The target is methionine--tRNA ligase.

Target sequence: MEDVTFDDFKKLDLRVAEIKACEDVKGADRLYHLTIDLGEERHIVAGIKGHYEKEELIGKRIIMVANLAPRTIRGITSHGMLLAASNSDKSSVVLVVADKDIPNGSSVS

Starting antibody Fv, numbered sequentially along each chain: VH: QVQLQQSGPRLVRPSQTLSLTCAISGDSVSSFYQEWSWIRQSPSRGLEWLGRTLYATVWWDDYAVSVKSRITVNPDTSRNQFTLQLNSVTPEDTALYYCARTSLEYSEETGLEEYWGQGTLVTVSS VL: QSALTQPASVSGSPGQSITISCTGTSSNIGYDGYVSWYQQHPDKAPKVLLYEDSKRPSGVSSRFSGSKSGNTASLTISGLQAEDQADYHCSSLASGNVYVFGGGTKLTVL

Here is the predicted structure of the unmutated complex.
């Protein structure tokens, strides 16, 4: 695994965002379609279904890469990607969240 | 342009492990929600989806019930490839093996794009 | 034994329309699993013709169309041409995040 430069790290626009809504994605059983707030409304897809129920996601302040190139999966265009941690056998997948209350859209470094 | 190049042995003895490699150019094995799949084809069973690995927030692996106890599909981000390991093979595992990107992603301009390797005919015999 | 049932062969004359059926169960096509269709010429890998039941990738002729009802999907080829002679396979997403294929159909253009 190679080192990254600080200039490469600075290319990521990392933000705090709040999950406002969660829906299933037809034909993609590993995905949720999330509506999030990072100072503006945004839509992303996340491969966390099976590790989280919809209701427990609402209100979570997740960390995301806000400047990921858009991708369209099963007709849903995703603008960004949340961060999650997992153990080696994938039996536990947990979201990376803000430790304390902070405004939606706050920069992460 | 996405291309998939397969490599691996063409003859494997019964009870051994079949190992095949699929090298990717023009895309990353860790691209979001791209399915990196192994499919095999034989005259008696036709096309048979074996399994896939994909990255979507975390890595997900899913395998066909018929081989689930014997199969592993592994991504290798450092070499930008993915592998098939099928343990305890028998002559019934003789088939033409394909790797493929069987994506759920598509562009509005082109629609769904799938890419398949060239195929590797693997014979299981003593 | 394929999870999806296709006729082993079909034939047609140039200019005719033909339909290839693909019948599954309540755990795949009948569970509203997305169906794909593949064309495979001799010594070639399969090439996707239709995805998500009836959508065509760029470069696939509008002569190829698909439909799905209940446990059965259908591929229709209109204006049959000599180069359409190939094997045709259906596939479906099935419960448990797996894919299943039909047994394949050999199309002969007479």
């Amino acid at each position: 695994m190679e080192d990254v430069t600080f200039d490469d790290f600075k290319k990521l626009d990392l933000r705090v965002a709040e999950i406002k809504a969660c829906e299933d994605v037809k034909g993609a059983d590993r995905l949720y379609h999330l509506t999030i707030d990072l100072g503006e409304e945004r839509h992303i897809v996340a491969g966390i279904k099976g590790h989280y129920e919809k209701e427990e996601l609402i209100g979570k302040r997740i960390i995301m890469v806000a400047n990921l190139a858009p991708r369209t999966i099963r007709g849903i265009t995703s603008h960004g990607m949340l961060l999650a941690a997992s153990n080696s056998d994938k039996s536990s997948v947990v979201l990376v969240v803000a430790d304390k209350d902070i405004p939606n859209g706050s920069s992460v470094s | 342009q996405v291309q998939l190049q397969q490599s691996g042995p063409r003859l494997v003895r019964p009870s051994q492990t079949l190992s095949l490699t699929c090298a990717i150019s023009g895309d990353s094995v860790s691209s979001f929600y791209q399915e990196w799949s192994w499919i095999r084809q034989s005259p008696s069973r036709g096309l048979e989806w074996l399994g896939r690995t994909l990255y979507a927030t975390v890595w997900w692996d899913d395998y066909a019930v018929s081989v689930k106890s014997r199969i592993t599909v592994n991504p290798d981000t450092s070499r930008n490839q993915f592998t098939l390991q099928l343990n305890s093979v028998t002559p019934e595992d003789t088939a033409l093996y394909y790797c493929a990107r069987t994506s759920l992603e598509y562009s509005e301009e082109t629609g769904l794009e799938e890419y398949w390797g060239q195929g590797t005919l693997v014979t299981v015999s003593s | 034994q394929s999870a999806l049932t296709q006729p082993a062969s079909v034939s047609g004359s140039p200019g005719q329309s033909i339909t290839i059926s693909c019948t599954g169960t309540s755990s795949n096509i009948g569970y509203d699993g997305y169906v794909s269709w593949y064309q495979q010429h001799p010594d070639k890998a399969p090439k996707v013709l239709l995805y998500e039941d009836s959508k065509r990738p760029s470069g696939v002729s509008s002569r190829f169309s698909g439909s799905k009802s209940g446990n059965t999907a259908s591929l229709t080829i209109s204006g049959l041409q000599a180069e359409d002679q190939a094997d045709y396979h259906c596939s479906s997403l099935a419960s448990g995040n797996v894919y299943v294929f039909g047994g394949g159909t050999k199309l002969t253009v007479l």

All structures and binding effects described here were predicted by computation, and none was measured.

The first candidate carried H:Trp60 to Asn and L:Asp32 to Asn (H: and L: mark the binder's heavy and light chains, and target residues have no prefix). Relative to the starting design, the pair made a better predicted binder. In CDR-H2, the smaller asparagine still lay against Arg30 and hydrogen-bonded to the Gly47 backbone, but gave up the tryptophan's packing with Gly47 and His51. In CDR-L1, L:Asn32 traded a salt bridge to Lys26 for packing against that lysine and hydrogen bonds to the backbone of Val25 and Gly27. The whole pose also shifted, and neither mutation could be credited alone. Both were carried forward in the incumbent, the best design so far.

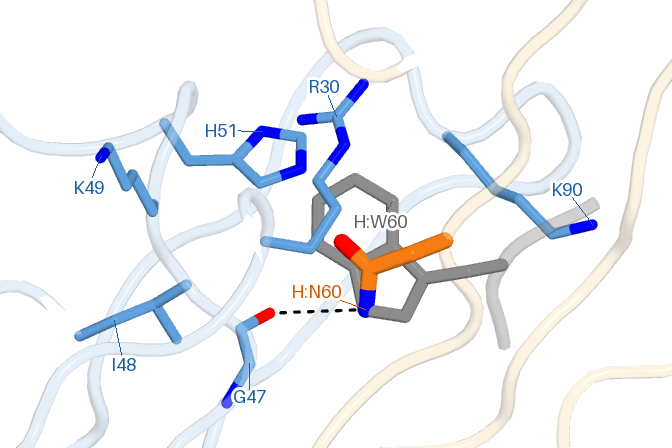
H:Trp60 to Asn is shown near Arg30, Gly47 and His51, with the old side chain in gray, the new one in orange and target residues in blue. Here and below, any dashes link polar atoms that lie close in one sampled model; the text counts only contacts that most of the models share.

With H:Tyr33 to Phe and H:Leu104 to Gly, predicted binding came out weaker than for the incumbent. In CDR-H1, the phenylalanine stayed against Val45 and Ile73 but lost the tyrosine's contacts with Leu31 and Arg71 and its hydrogen bond to the Val45 backbone. In CDR-H3, the leucine had made a backbone-to-backbone hydrogen bond with Arg74, which the glycine hardly reached. Glycine allows a backbone more freedom and may have loosened the loop. The pair was dropped.

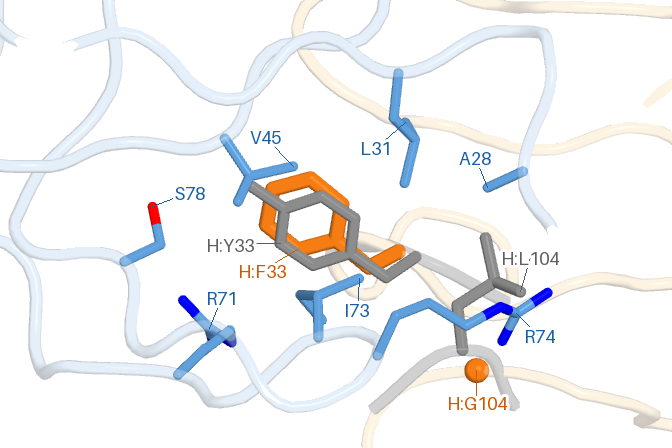
H:Tyr33 to Phe and H:Leu104 to Gly are shown with target Leu31, Val45, Ile73 and Arg74.

Given H:Tyr33 to Phe alone, the binder was expected to bind better than the incumbent. The ring remained against Leu31, Val45 and Ile73, although the hydrogen bond to Val45 and the contact with Arg71 disappeared. This aliphatic patch plausibly preferred a ring with no hydroxyl to strip of water. The mutation was kept, and the comparison pointed to H:Gly104 as the liability in the previous candidate.

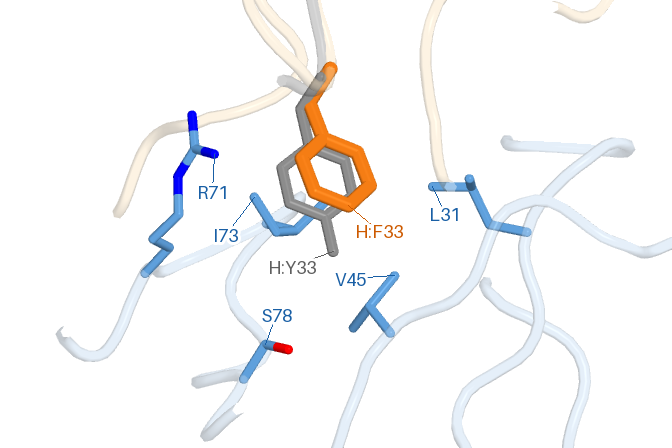
H:Tyr33 to Phe is shown with target Leu31, Val45 and Ile73.

The H:Asn60 to Tyr variant engaged the target far less strongly in the model than the incumbent did. Tyrosine preserved the Arg30 contact and the hydrogen bond to Gly47, and it packed against Gly47 and His51 as the original tryptophan had. Elsewhere, however, H:Tyr106 lost its contacts with Arg74 and Gly75. A bulky ring here may have disturbed the seating of CDR-H3, and asparagine stayed.

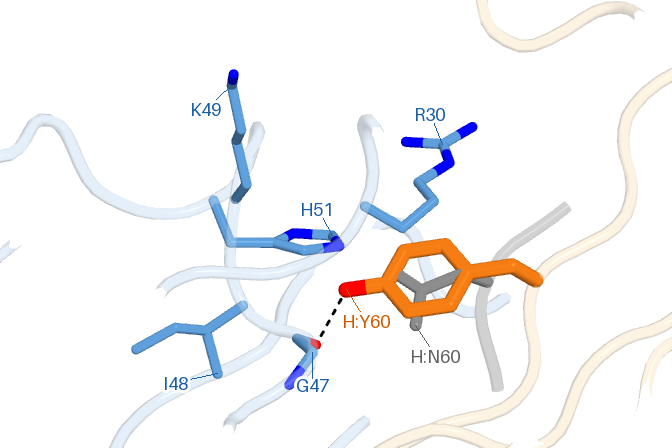
H:Asn60 to Tyr is shown with target Arg30, Gly47 and His51.

Relative to the incumbent, H:Glu105 to Val made a far poorer predicted binder. This CDR-H3 glutamate had lain along Arg71 and Ile73 and formed a salt bridge with the arginine. The short, branched valine only grazed that strand, and neighboring H:Tyr106 again lost contacts with Arg74 and Gly75. Length and charge had been removed together, so either could have mattered. The mutation was discarded.

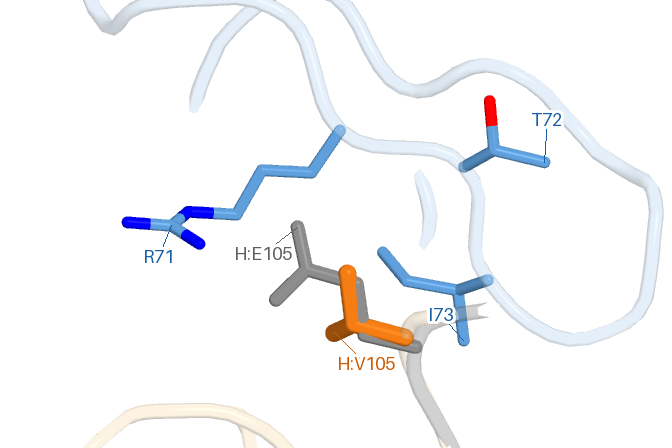
H:Glu105 to Val is shown with target Arg71, Thr72 and Ile73.

With H:Thr57 to Asn and H:Leu104 to Asp, computed binding came out far weaker than for the incumbent, and neither was kept. In CDR-H2, the asparagine moved its packing from Gly47 and Ile48 to Ala46 and Leu82, holding the hydrogen bond to Gly47 and adding one to the Leu82 backbone. The aspartate formed a salt bridge with Arg74 in place of leucine's packing and backbone hydrogen bond. H:Asn60 also lost its bond to Gly47. The new polar contacts apparently failed to repay what they displaced, though the cost could not be divided between the mutations.

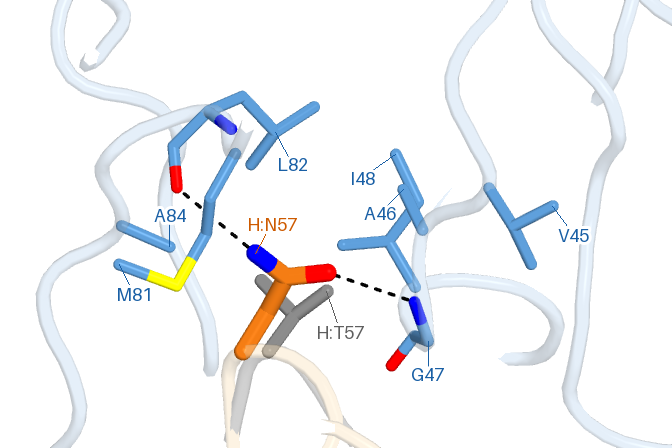
H:Thr57 to Asn is shown with target Ala46, Gly47, Ile48 and Leu82.

Given H:Trp59 to Gln and H:Glu105 to Gln, the binder was expected to bind about as well as the incumbent, which stayed in place. H:Gln59 in CDR-H2 rested against Lys90 as the tryptophan had, although H:Asp61 lost its packing and salt bridge with that lysine. H:Gln105 gave up the salt bridge to Arg71 but still lay along Arg71 and Ile73. Set beside the valine result, this suggested that reach mattered more than charge at H:105, unless the two mutations had offset each other.

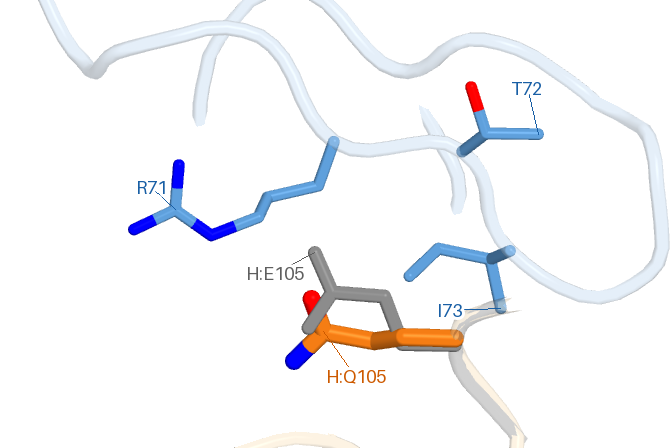
H:Glu105 to Gln is shown with target Arg71, Thr72 and Ile73.

The L:Gly96 to Tyr variant was predicted to engage the target about as strongly as the incumbent did. This CDR-L3 glycine had only brushed Asp29, and the tyrosine found no lasting partner, while L:Tyr31 lost its packing with Asp29. The added ring seemed to offer the interface nothing and was not adopted.

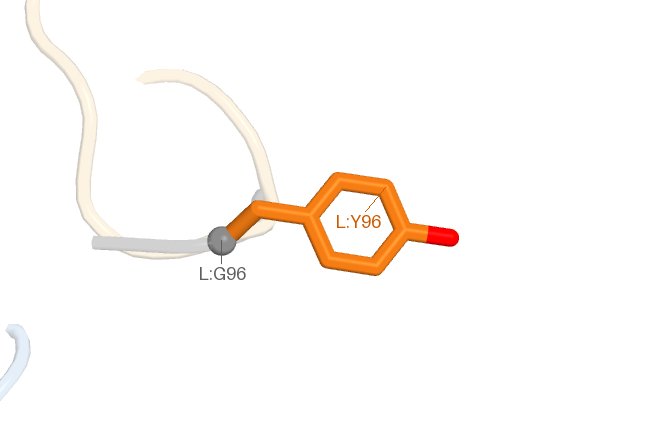
L:Gly96 to Tyr is shown, with no target residue near enough to be drawn.

Relative to the incumbent, H:Glu105 to Val with H:Tyr106 to Phe made a poorer predicted binder. Valine again surrendered the salt bridge and close packing. H:Phe106 kept its backbone hydrogen bond with Thr72 but lost the one with Gly75, along with the tyrosine's packing and hydrogen bond to Arg74. H:Leu104 also lost its backbone bond to Arg74, suggesting a looser fit along CDR-H3. The pair was dropped, but since valine alone had fared worse still, the phenylalanine could not be called harmful.

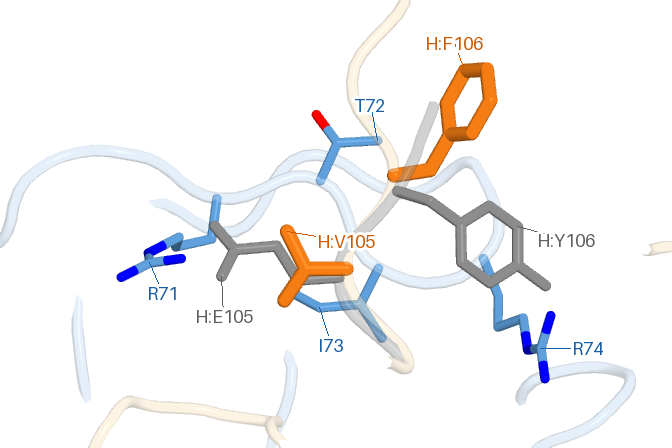
H:Glu105 to Val and H:Tyr106 to Phe are shown with target Arg71, Thr72, Ile73 and Arg74.

With H:Phe32 to Glu and H:Trp59 to Gln, predicted binding came out stronger than for the incumbent. In CDR-H1, the phenylalanine had leaned on Met81, whereas the glutamate made a salt bridge and a backbone hydrogen bond to Arg71. H:Gln59 again preserved the contact with Lys90 while H:Asp61 lost its hold there. Another acid beside Arg71 was a plausible source of the gain, although neither mutation was tested alone. Both entered the incumbent.

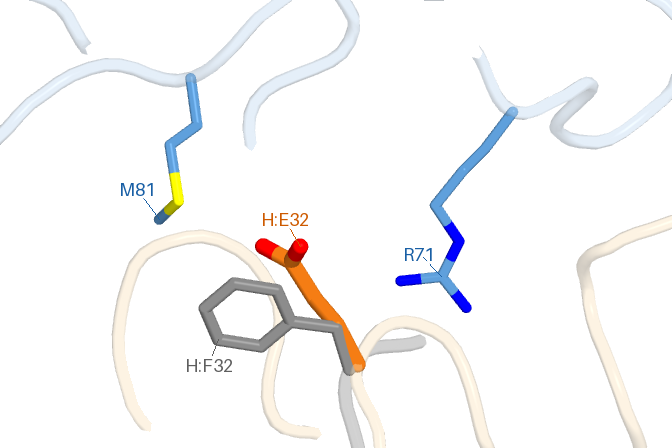
H:Phe32 to Glu is shown with target Arg71 and Met81.

Given H:Ala56 to Met, the binder was expected to bind worse than this new incumbent. The CDR-H2 alanine had shared a backbone hydrogen bond with Gly47. Methionine packed against Arg30, Leu31 and Gly47, but that bond disappeared, as did the one from H:Asn60 to Gly47. The longer side chain probably held the loop away from the target's backbone, and alanine was retained.

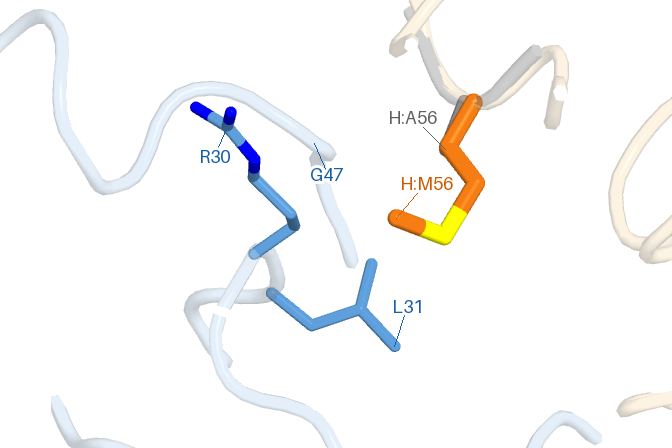
H:Ala56 to Met is shown with target Arg30, Leu31 and Gly47.

The variant with H:Phe33 to Ala and L:Tyr31 to Ala engaged the target less strongly in the model than the incumbent did. H:Ala33 still touched Ile73 but no longer reached Val45. In CDR-L1, the tyrosine had both packed against Asp29 and hydrogen-bonded to it, while alanine made no stable contact. Removing either ring could have accounted for the decline, and both rings stayed.

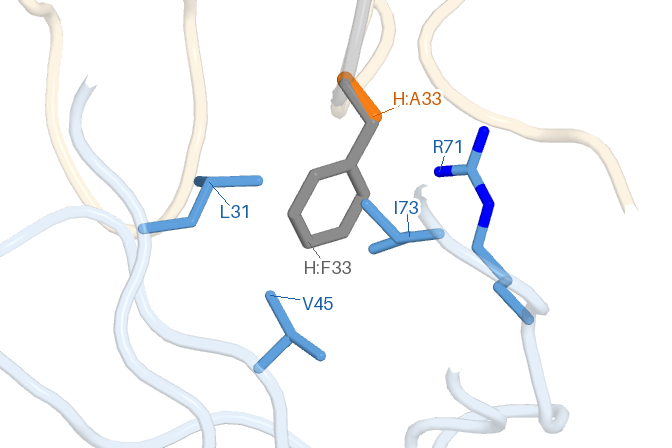
H:Phe33 to Ala is shown with target Leu31, Val45 and Ile73.

Relative to the incumbent, H:Phe33 to Ile with H:Glu105 to Gln made a poorer predicted binder. Isoleucine, though hydrophobic, met Ile73 and missed Val45. H:Gln105 stayed against Arg71 without the salt bridge or the Ile73 contact, and H:Glu32 lost its backbone hydrogen bond to Arg71. Since glutamine had been tolerated in an earlier pairing, the missing ring was the likelier cause, but the surrounding design had changed in the meantime. Neither mutation was kept.

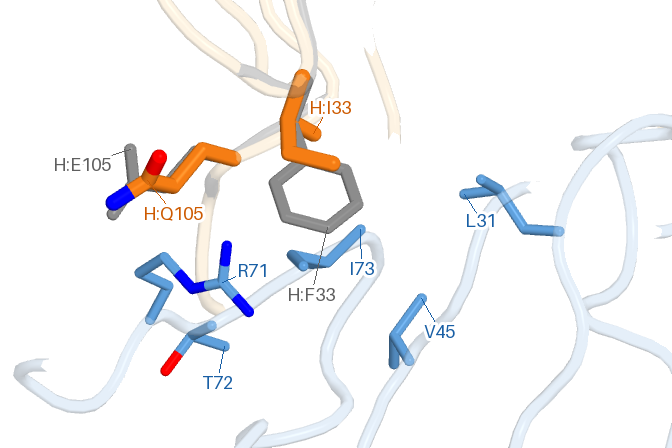
H:Phe33 to Ile and H:Glu105 to Gln are shown with target Val45, Arg71 and Ile73.

With H:Leu104 to Asp alone, computed binding came out far weaker than for the incumbent. Aspartate gained a salt bridge to Arg74 and still hydrogen-bonded to it through its own backbone, but leucine's backbone-to-backbone pairing was gone. H:Glu32 also lost its salt bridge to Arg71, and CDR-H2 lost packing with Gly47 and Arg30. An attractive local charge pair had apparently unsettled the wider interface, and leucine remained.

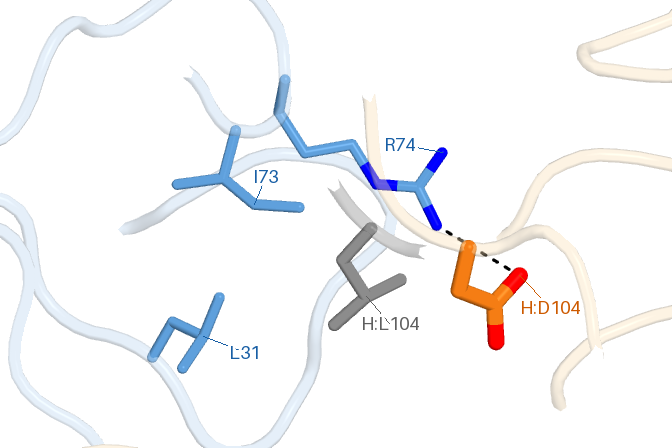
H:Leu104 to Asp is shown with target Leu31, Ile73 and Arg74.

Given L:Gly96 to Tyr, now alongside H:Glu32 and H:Gln59, the binder was expected to bind much as the incumbent did. Once more, glycine's glancing contact with Asp29 gave way to a ring with no consistent partner. H:Glu35 came near the like charge of Asp29 without evident cost. The incumbent was unchanged.

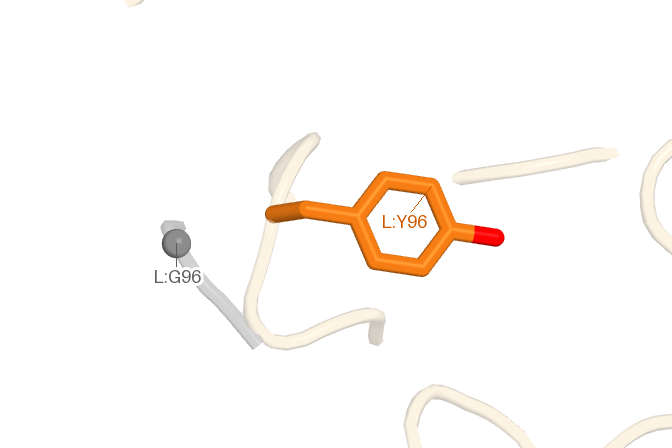
L:Gly96 to Tyr is shown without target residues, as none lay close enough.

The variant with H:Glu32 to Gln and H:Glu105 to Val was predicted to engage the target less strongly than the incumbent did. Glutamine kept the backbone hydrogen bond to Arg71, and valine rested against Arg71 but not Ile73. Neither could form a salt bridge, and H:Tyr106 lost its backbone bond with Gly75. Depriving Arg71 of its acidic partners may have contributed, although valine had already been costly by itself. The pair was rejected.

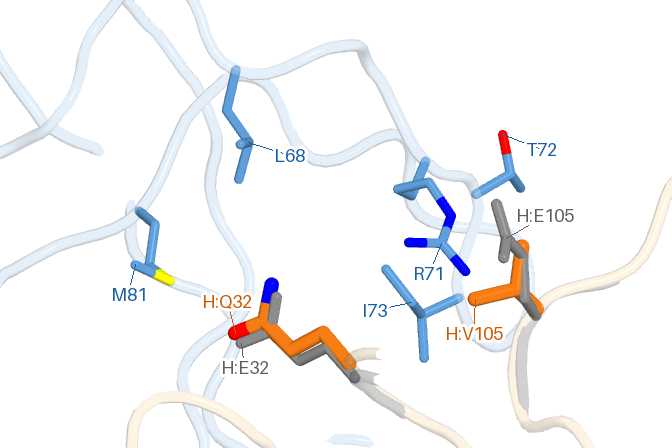
H:Glu32 to Gln and H:Glu105 to Val are shown with target Arg71, Ile73 and Met81.

The best design overall came from the tenth candidate and carried H:Phe32 to Glu, H:Tyr33 to Phe, H:Trp59 to Gln, H:Trp60 to Asn and L:Asp32 to Asn. It was predicted to bind far better than the start, through a confidently modeled interface.

Its sequence: VH: QVQLQQSGPRLVRPSQTLSLTCAISGDSVSSEFQEWSWIRQSPSRGLEWLGRTLYATVQNDDYAVSVKSRITVNPDTSRNQFTLQLNSVTPEDTALYYCARTSLEYSEETGLEEYWGQGTLVTVSS VL: QSALTQPASVSGSPGQSITISCTGTSSNIGYNGYVSWYQQHPDKAPKVLLYEDSKRPSGVSSRFSGSKSGNTASLTISGLQAEDQADYHCSSLASGNVYVFGGGTKLTVL

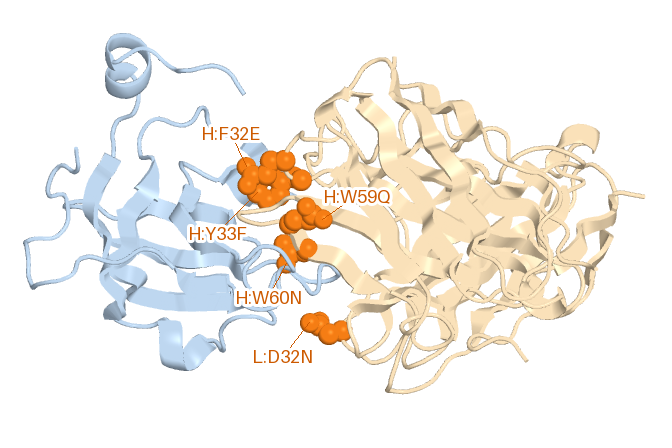
The final complex is shown with the target in pale blue, the binder in pale orange and the side chains that differ from the start as orange spheres.

The predictions favored a binder that held the target from Arg71 to Gly75 through both backbone and side chains. Glutamates at H:32 and H:105 paired with Arg71, and length appeared important at H:105, where glutamine was tolerated in one pairing. Leucine at H:104 and tyrosine at H:106 supplied backbone hydrogen bonds, while H:33 did best with a nonpolar aromatic ring spanning Val45 and Ile73. Around Gly47, the favored residues were compact ones that could hydrogen-bond to its backbone: H:Ala56, H:Thr57 and H:Asn60. Glutamine sufficed at H:59, and the best design had neutral asparagine at L:32 and tyrosine at L:31 against Asp29, though their separate contributions were not established.

The predictions argued against bulk at H:56 or H:60, glycine or aspartate at H:104, valine at H:105 and, less certainly, loss of the ring at H:33. Tyrosine at L:96 brought no benefit. Above all, they disfavored gaining extra packing or a new salt bridge at the expense of the backbone hydrogen bonds made by CDR-H2 and CDR-H3.